Reading a nanobody interface on a TIGR00266 family protein

An arginine in a strand, two positions along from a glutamate, is the most distinctive feature of this binding site: it sets a positive and a negative charge close together on a surface otherwise rich in glutamine, asparagine and exposed loop backbone. The target is a TIGR00266 family protein from Gammaproteobacteria, and the binder is a nanobody. The structures here are computed, and so are the verdicts on binding, which are read from those structures and not measured.

Target sequence: MAATFTLIGTIEPFLHCNLKQGDRVHCESNAMVMMESNLELKGQMRGGFMQSMLRRFATGESIFQQQIEAVRGEGDCLLAPTLDGDLQVLEIGANQYMLSDGAFVACHDTVEIRANVQSNIGGALFGSTGGFVIMQTQGHGQVVVSGFGSLFEIEVTPDKDVTIDNGHVVCWDSRLNYSASLATGQRQGFLGNIVNSMTSGEGVVLRFSGQGKVVLCSRNRNTYQGWIQSLLGSNSGGRDSGRSLGDFL
Starting nanobody sequence: QVQLVESGGGLVQAGGSLRLSCAASGFTLDDGAAHWYRQAPGKEREWVAAIFLDSGRTHYADSVKGRFTISRDNAKNTVYLQMNSLKPEDTAVYYCNVLVNRKDGRTDQYWGQGTQVTVSA

Structure prediction before any mutation:
Amino acid sequence: MAATFTLIGTIEPFLHCNLKQGDRVHCESNAMVMMESNLELKGQMRGGFMQSMLRRFATGESIFQQQIEAVRGEGDCLLAPTLDGDLQVLEIGANQYMLSDGAFVACHDTVEIRANVQSNIGGALFGSTGGFVIMQTQGHGQVVVSGFGSLFEIEVTPDKDVTIDNGHVVCWDSRLNYSASLATGQRQGFLGNIVNSMTSGEGVVLRFSGQGKVVLCSRNRNTYQGWIQSLLGSNSGGRDSGRSLGDFL
Amino acid sequence: QVQLVESGGGLVQAGGSLRLSCAASGFTLDDGAAHWYRQAPGKEREWVAAIFLDSGRTHYADSVKGRFTISRDNAKNTVYLQMNSLKPEDTAVYYCNVLVNRKDGRTDQYWGQGTQVTVSA
């Protein structure tokens, strides 16, 4: 039997997992809030750091860092994402999803999630190594995703394409066509040099066409992080100190 | 033309064996995953087994673990389901499903037409 996932709470819920002996749940690093003594957390933080990891994936690489296993009988655990926000359970099987970076919280061990790195898009738009990274689901079971703020589903249809700020996209139906580009109104030359040298994904939009669902979140993590850094008055793009507020989150 | 064609179904006595095949044409089984699903009369389609085409790792539904084996042959561009120790409750239409990862990040999904498996008591 697969582990049972239940959302607990209405605002900023927990993910509750009930595991029978031998059940396994894959989860993101630092998601575990509580687990009963029958369960065991396996795996390590990449690089030995407690902070957010810089992810460098090859296409096809598994994204799983940790798992929880019921080794001594049935047990419960609570998981939560790093950022304030909401959770959604996705059914995987006949439907498959692409997940934005940071959306993954947990899944059944019958699901695999692999990185897909779009180096030709990422280098041009994000100005960083590793390219534009999305995650692809495969297999069968449930995946739990999170978004900053509240979550909302929209339907893309053949006669109704949509354009969405990249920072607000949580996941989408893997059969949708998508393309990435710069938002015209956000980069008309005033801050172009600063944006190109200092931002990750800021001003990028995704255009979706075809038939399928897209899940949005109401808050943009990168914009929020930038606002926090501006309040501290110490943002030099990380050149001199080698550290920024993002290094501690 | 892109197609998945299942074959190998039929009538078999309980305790017997069958081997289903799912032959792909118009695309290569090299990156992604292949699945078998089944649907018994009056029931919802259920997942049976999966094989990840790059790693070869397999997963099975509890109801078939130890009896069924999913495999692939890259030279023949074909996925197999070896079904042993068949039970009457294994009677269903069996469907092949293949997910193909494209370089642009999309996942294409293909289904076969299904093949009937009937297990008599």
């Amino acid at each position: 039997m697969a582990a049972t996932f239940t959302l607990i709470g209405t605002i900023e819920p927990f993910l509750h997992c009930n595991l029978k002996q031998g059940d396994r749940v894959h989860c993101e690093s630092n998601a575990m809030v509580m687990m009963e003594s029958n369960l065991e957390l396996k795996g390590q933080m990449r690089g030995g750091f407690m902070q957010s990891m810089l992810r460098r994936f090859a296409t096809g690489e598994s994204i799983f860092q940790q798992q929880i296993e019921a080794v001594r009988g049935e047990g419960d655990c609570l998981l939560a994402p790093t950022l304030d926000g909401d959770l959604q359970v996705l059914e995987i099987g006949a439907n498959q999803y692409m997940l934005s970076d940071g959306a993954f919280v947990a899944c059944h061990d019958t699901v695999e999630i692999r990185a897909n790195v779009q180096s030709n898009i990422g280098g041009a738009l994000f100005g960083s190594t590793g390219g534009f990274v999305i995650m692809q689901t495969q297999g069968h079971g449930q995946v739990v995703v999170s978004g900053f703020g509240s979550l909302f589903e929209i339907e893309v249809t053949p006669d109704k394409d949509v354009t969405i700020d990249n920072g607000h996209v949580v996941c989408w139906d893997s059969r949708l066509n998508y393309s990435a580009s710069l938002a015209t109104g956000q980069r008309q030359g005033f801050l172009g040099n600063i944006v190109n040298s200092m931002t990750s994904g800021e001003g990028v939009v995704l255009r979706f066409s075809g038939q399928g669902k897209v899940v949005l979140c109401s808050r943009n993590r990168n914009t929020y992080q930038g606002w926090i850094q501006s309040l501290l008055g110490s943002n030099s793009g990380g050149r001199d100190s080698g550290r920024s507020l993002g290094d501690f989150l | 033309q892109v197609q998945l064609v299942e074959s190998g179904g039929g009538l078999v006595q309980a305790g017997g064996s069958l081997r289903l095949s799912c032959a792909a044409s118009g695309f290569t089984l090299d990156d992604g995953a292949a699945h078998w699903y089944r649907q018994a009369p009056g029931k919802e389609r259920e997942w049976v087994a999966a094989i990840f085409l790059d790693s070869g790792r397999t997963h099975y539904a509890d109801s078939v673990k130890g009896r069924f084996t999913i495999s692939r042959d890259n030279a023949k561009n074909t996925v197999y389901l070896q079904m042993n120790s068949l039970k009457p409750e294994d009677t269903a239409v069996y469907y092949c499903n293949v997910l193909v990862n494209r370089k642009d990040g999309r996942t294409d999904q293909y289904w076969g037409q299904g093949t009937q498996v009937t297990v008599s008591a």

Residues are numbered sequentially along each chain, not by an antibody scheme. The arginine is the target's R114 and the glutamate its E112. In the starting model, the binder's CDR2 answers both, with D54 salt-bridged to R114 and R57 to E112, while F52 lies against E112 and Q138. CDR3 runs along the target's Q136, S174, N177 and Y178. Each round below compares a variant with the working design, meaning the best one so far.

Q: Is the F52G, G105D variant predicted to bind the target more strongly than the working design?
A: No, it is predicted to bind more weakly, so the working design stays. F52, in CDR2, rests on the target's E112 and Q138, and G105, in CDR3, gives a backbone hydrogen bond to Q136. The variant's model is too uncertain to show what replaces them. Glycine has no side chain to cover the surface F52 covered, which may contribute, but the two mutations came together and their effects cannot be separated.

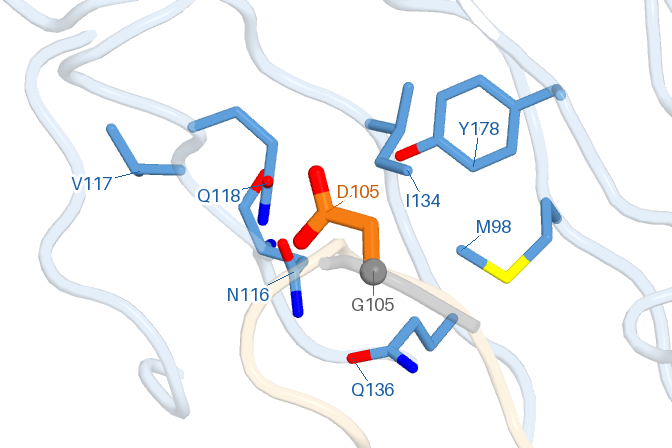
G105D near the target's Q118, Q136 and Y178, with the old side chain in gray, the new one in orange and target residues in blue, the variant laid onto the earlier design's pose. Dashes in these pictures mark polar contacts in a single prediction; a bond that most other predictions lack is treated as absent in the text.

Q: Could Q109R give the binder a tighter hold on the target?
A: No, a looser hold is predicted, and the mutation is not kept. Q109 sits late in CDR3, where its side chain hydrogen-bonds to the backbone of the target's A94. With arginine there, the model no longer places the residue reliably. A likely reason is that arginine is longer and positively charged, a poor substitute for a neutral amide in this loop.

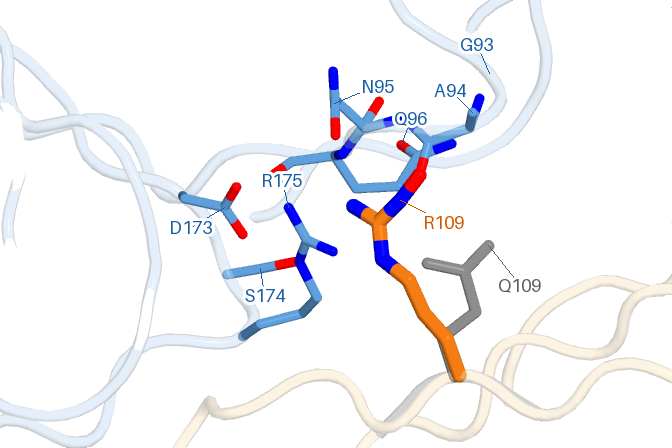
Q109R beside the target's G93, A94, N95 and Q96.

Q: Would the G32Q, S55G variant be preferred over the working design for engaging the target?
A: No, the working design is predicted to bind better and is retained. In CDR1, G32 only grazes the target's Q138; in CDR2, S55 has no lasting contact with the target at all. Neither new residue is placed with confidence. With so little contact to lose, the interface does not explain the drop, and the pair leaves open which mutation matters.

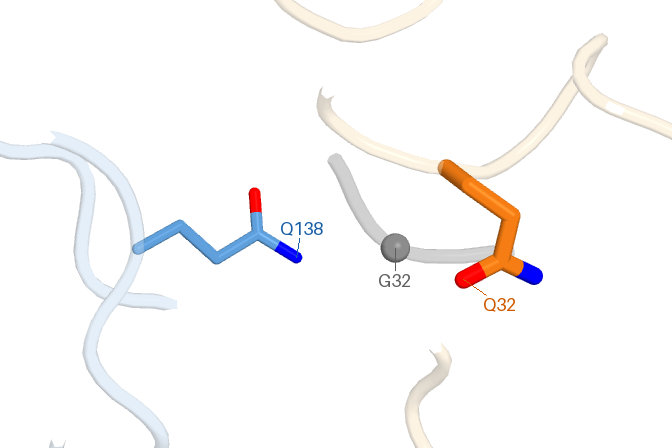
G32Q next to the target's Q138.

Q: Does the G105N, R106L variant bind the target less well than the working design?
A: Yes, far less well by prediction, so the working design is unchanged. Both positions are in CDR3. G105 offers its backbone to the target's Q136, while R106 hydrogen-bonds to N177 and lies over N177 and Y178. The variant gives no dependable picture of either residue. Leucine cannot hydrogen-bond through its side chain as arginine does, which may be part of the loss, though the mutations are not tested apart here.

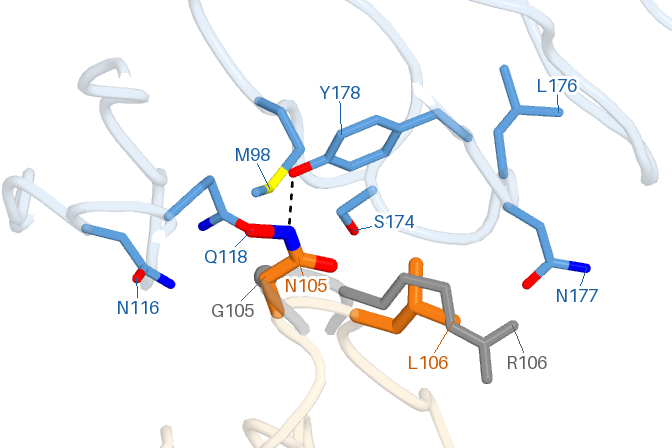
G105N and R106L near the target's S174, N177 and Y178.

Q: If T107S were made, would you call the result a stronger or weaker binder?
A: Neither; it is predicted to be comparable, and the working design carries on without it. T107, in CDR3, hydrogen-bonds to the target's Q136 and shares a backbone-to-backbone hydrogen bond with S174. S107 keeps the backbone pairing but not the bond to Q136, while the binder's D62 now touches M1. Serine retains threonine's hydroxyl and gives up only a methyl group, a small change that probably suits the small effect.

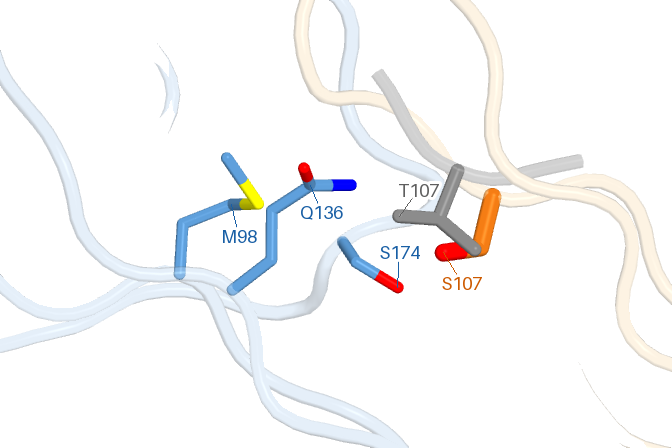
T107S beside the target's M98, Q136 and S174.

Q: Is the R57N variant predicted to bind the target more strongly?
A: No, it is predicted to bind more weakly, and R57 remains. In CDR2, this arginine forms a salt bridge with the target's E112. The asparagine has no reliably modelled position. Asparagine is polar but uncharged, so it cannot form a salt bridge with the glutamate, and that is the probable cost.

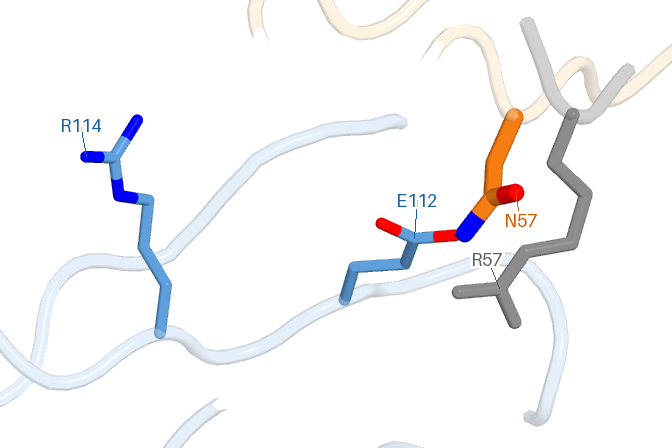
R57N facing the target's E112 and R114.

Q: Could T107A give the binder a tighter hold on the target?
A: No, a looser hold is predicted, so T107 stays. The threonine's hydrogen bond to the target's Q136 and its backbone pairing with S174 are the contacts at stake, and the alanine model is too unsure to say what survives. Alanine lacks both threonine's hydroxyl and much of its bulk, which is the likeliest reason for the loss.

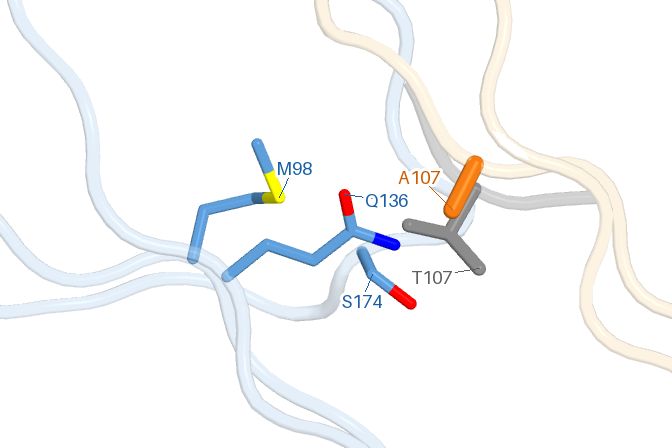
T107A beside the target's M98, Q136 and S174.

Q: Would the L99Q variant be preferred over the working design for engaging the target?
A: Yes, it is predicted to bind better, and it becomes the working design. L99, in CDR3, merely lies against the target's Q96. Q99 still does so, and its side chain adds hydrogen bonds to Q96 and to the backbone of G93 and G139. Elsewhere, D62 comes to rest on M1. The inference is that a polar side chain suits this polar patch better than a greasy one, which has nothing to offer exposed backbone.

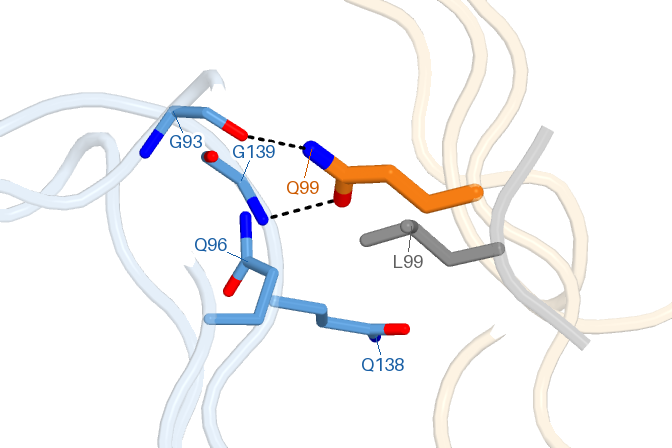
L99Q among the target's G93, Q96, Q138 and G139.

Q: Does the F52S variant bind the target less well than the working design, which now carries Q99?
A: Yes, far less well by prediction, and F52 is kept. In CDR2, the phenylalanine covers the target's E112, Q138 and G139. The serine cannot be placed with any assurance. Serine is small and polar, so it probably leaves uncovered much of the surface that the aromatic ring shields. This time the mutation stands alone, so the loss belongs to position 52.

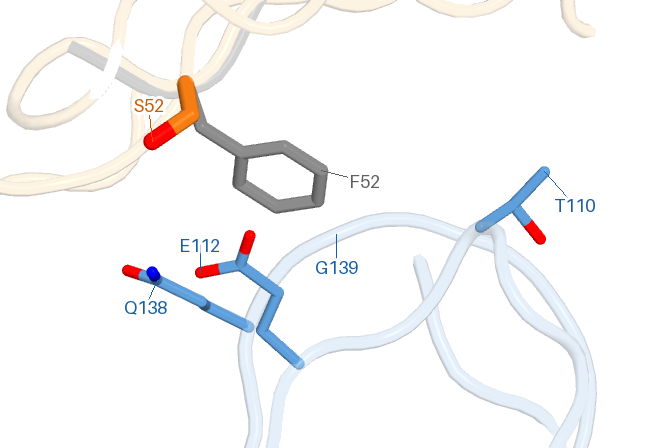
F52S near the target's T110, E112, Q138 and G139, laid onto the earlier design's pose.

Q: If Q109N were made, would you call the result a stronger or weaker binder?
A: Neither; the prediction is about level, and the working design keeps Q109. The glutamine's side chain hydrogen-bonds to the backbone of the target's G93 and A94 and rests on A94. N109 keeps only the bond to A94, while the binder's Y37 gains a hydrogen bond to that same backbone and W111 settles against A94. Asparagine is shorter but carries the same neutral amide, which may be why little changes.

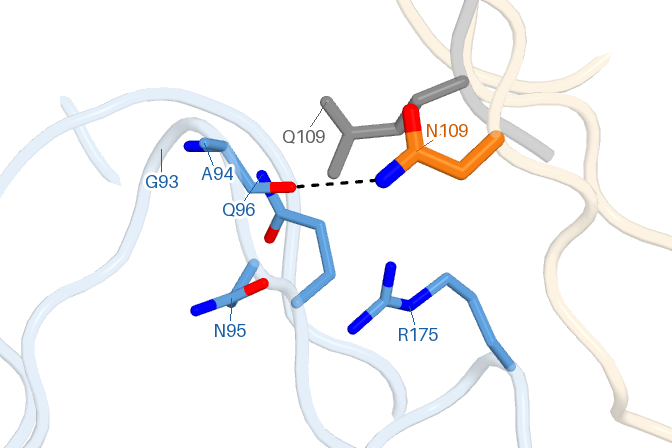
Q109N beside the target's G93, A94, N95 and Q96.

Q: Is the A33V variant predicted to bind the target more strongly?
A: Yes, it is predicted to bind more strongly, and V33 joins Q99 in the working design. In CDR1, A33 just brushes the target's Q138 and G139, whereas V33 sits firmly against Q138. The binder's H59 loses a hydrogen bond to the backbone of D109, and D54 is no longer close to the like-charged E112. Valine's extra bulk probably fills space that alanine leaves open.

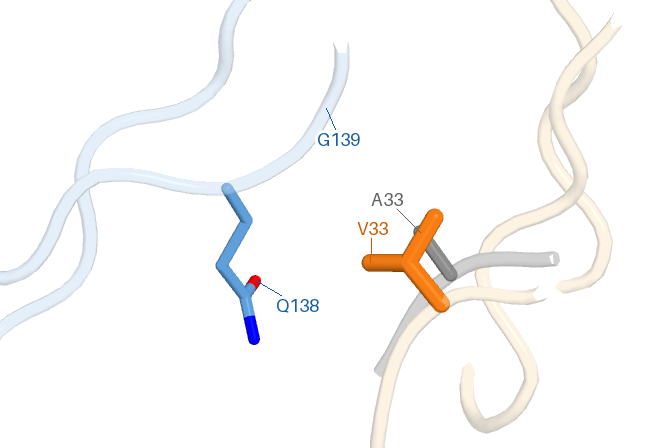
A33V against the target's Q138 and G139.

Q: Could T107I give the binder a tighter hold on the target?
A: No, the hold is predicted to stay similar, and T107 is retained. In the current model, this CDR3 threonine hydrogen-bonds to the target's Q136 and S174 and also pairs backbone to backbone with S174. I107 shows none of these bonds and lies against Q96 instead. Isoleucine has no hydroxyl but more nonpolar surface, so the new packing may roughly offset the lost hydrogen bonds.

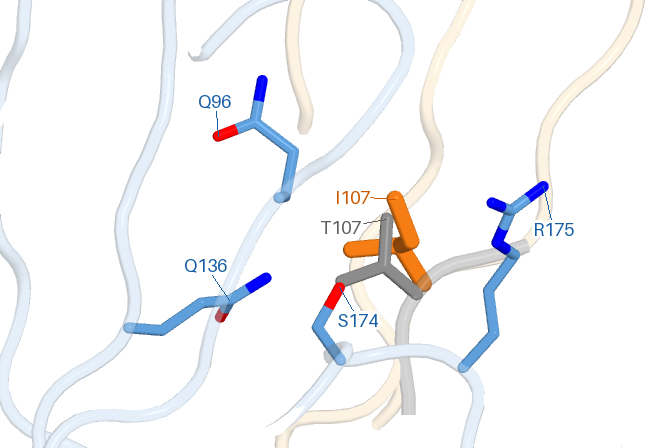
T107I near the target's Q96, Q136 and S174.

Q: Would the D54S variant be preferred over the working design for engaging the target?
A: No; neither is predicted to bind better, and D54 stays. In CDR2, D54 forms the salt bridge with the target's R114. S54 makes no lasting contact, and T107 also loses its hydrogen bond to S174. Losing a charge pair would usually be expected to hurt, and the contacts do not show why it makes so little difference here.

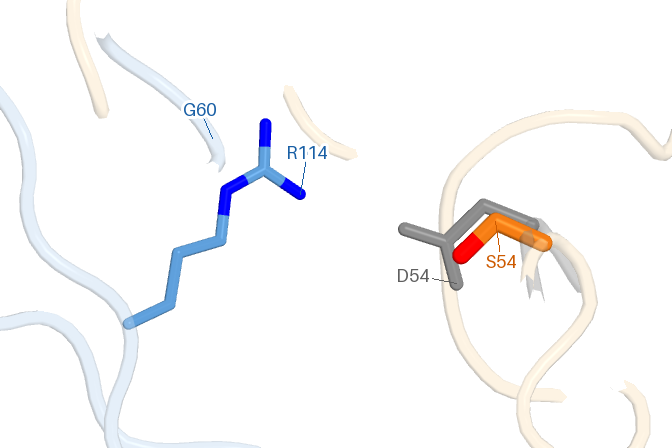
D54S facing the target's R114, with G60 nearby.

Q: Does the R106T variant bind the target less well than the working design?
A: Yes, less well by prediction, so R106 remains. This CDR3 arginine hydrogen-bonds to the target's N177 and to the backbone of R175, and lies over L176 and N177. T106 only skims S174 and L176. Threonine is probably too short to replace those contacts, and no other part of the interface is seen to make up for them.

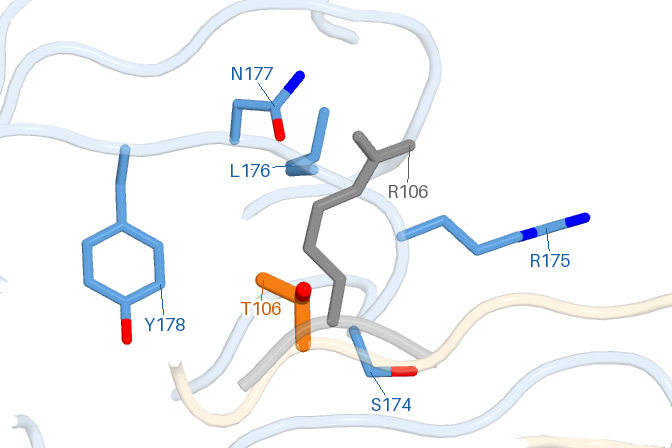
R106T near the target's S174, R175, L176 and N177.

Q: If F52L were made, would you call the result a stronger or weaker binder?
A: Weaker, by prediction, and F52 holds its place. The phenylalanine spans the target's E112, Q138 and G139, while L52 reaches only E112. The binder's N101 also loses a hydrogen bond to Q138. Leucine is nonpolar too, so greasiness alone seems insufficient; the broad, flat aromatic ring is probably what covers this patch.

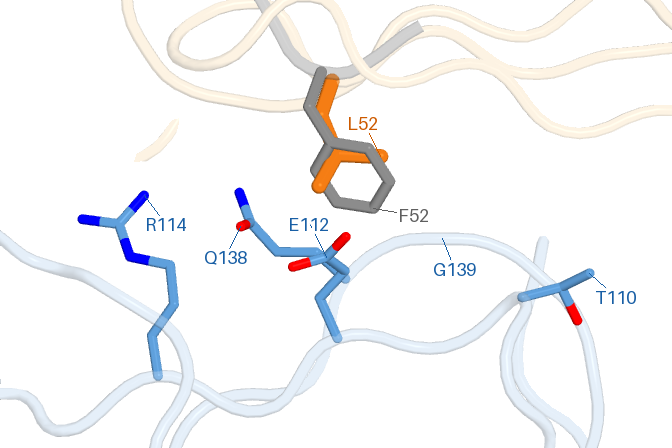
F52L among the target's E112, R114, Q138 and G139.

Q: Is the Q99E, R106G variant predicted to bind the target more strongly?
A: Yes, it is predicted to bind more strongly, and both CDR3 mutations enter the working design. E99 keeps the hydrogen bond to the target's Q96, rests on it and bonds to the backbone of G139, though Q99's bond to the backbone of G93 goes. G106 gives up all of R106's side-chain contacts but offers a backbone hydrogen bond to Q136. Meanwhile, the binder's R102 hydrogen-bonds to the backbone of R175 and L176, and D104 lies against Y178. These gains may compensate for the lost arginine, but the credit cannot be divided between the two mutations.

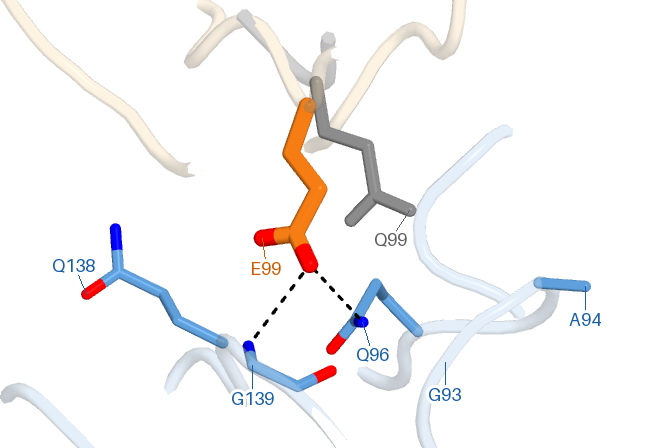
Q99E near the target's G93, Q96, Q138 and G139.

The best design overall is this last one, which differs from the start by A33V, L99E (reached through glutamine) and R106G. It is predicted to be a far better binder than the starting nanobody, with a confidently modelled interface.

Best design sequence: QVQLVESGGGLVQAGGSLRLSCAASGFTLDDGVAHWYRQAPGKEREWVAAIFLDSGRTHYADSVKGRFTISRDNAKNTVYLQMNSLKPEDTAVYYCNVEVNRKDGGTDQYWGQGTQVTVSA

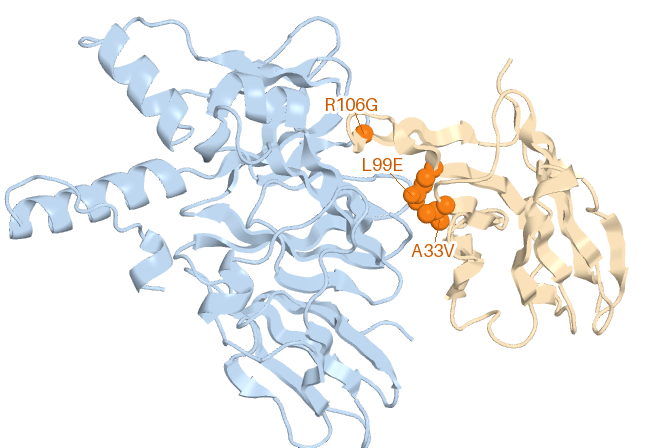
The whole final complex, target in pale blue and binder in pale orange, with the side chains that differ from the start as orange spheres.

What does this target want from a binder? The predictions favor a broad aromatic side chain at position 52, over E112, Q138 and G139; serine and leucine both fall short there, and glycine does no better in a paired test. They favor a positive charge at 57 to meet E112. The matching negative charge at 54, opposite R114, looks dispensable, since serine does about as well. At 33, a modest nonpolar side chain such as valine improves on alanine against Q138.

In CDR3, position 99 favors a polar side chain that can hydrogen-bond around Q96 and G139. Glutamine is better than leucine on its own; glutamate looks good too, but only alongside R106G. Position 109 favors a short, neutral amide near A94, and arginine is best avoided. Position 107 tolerates threonine, serine or isoleucine, but not alanine. Position 106 depends on its surroundings: threonine alone is worse than arginine, yet glycine succeeds in company with E99, when R102 takes up contacts with the 175–176 loop. Replacing G105 has accompanied losses both times, always with a second mutation, so keeping that glycine is the cautious choice, not a proven need.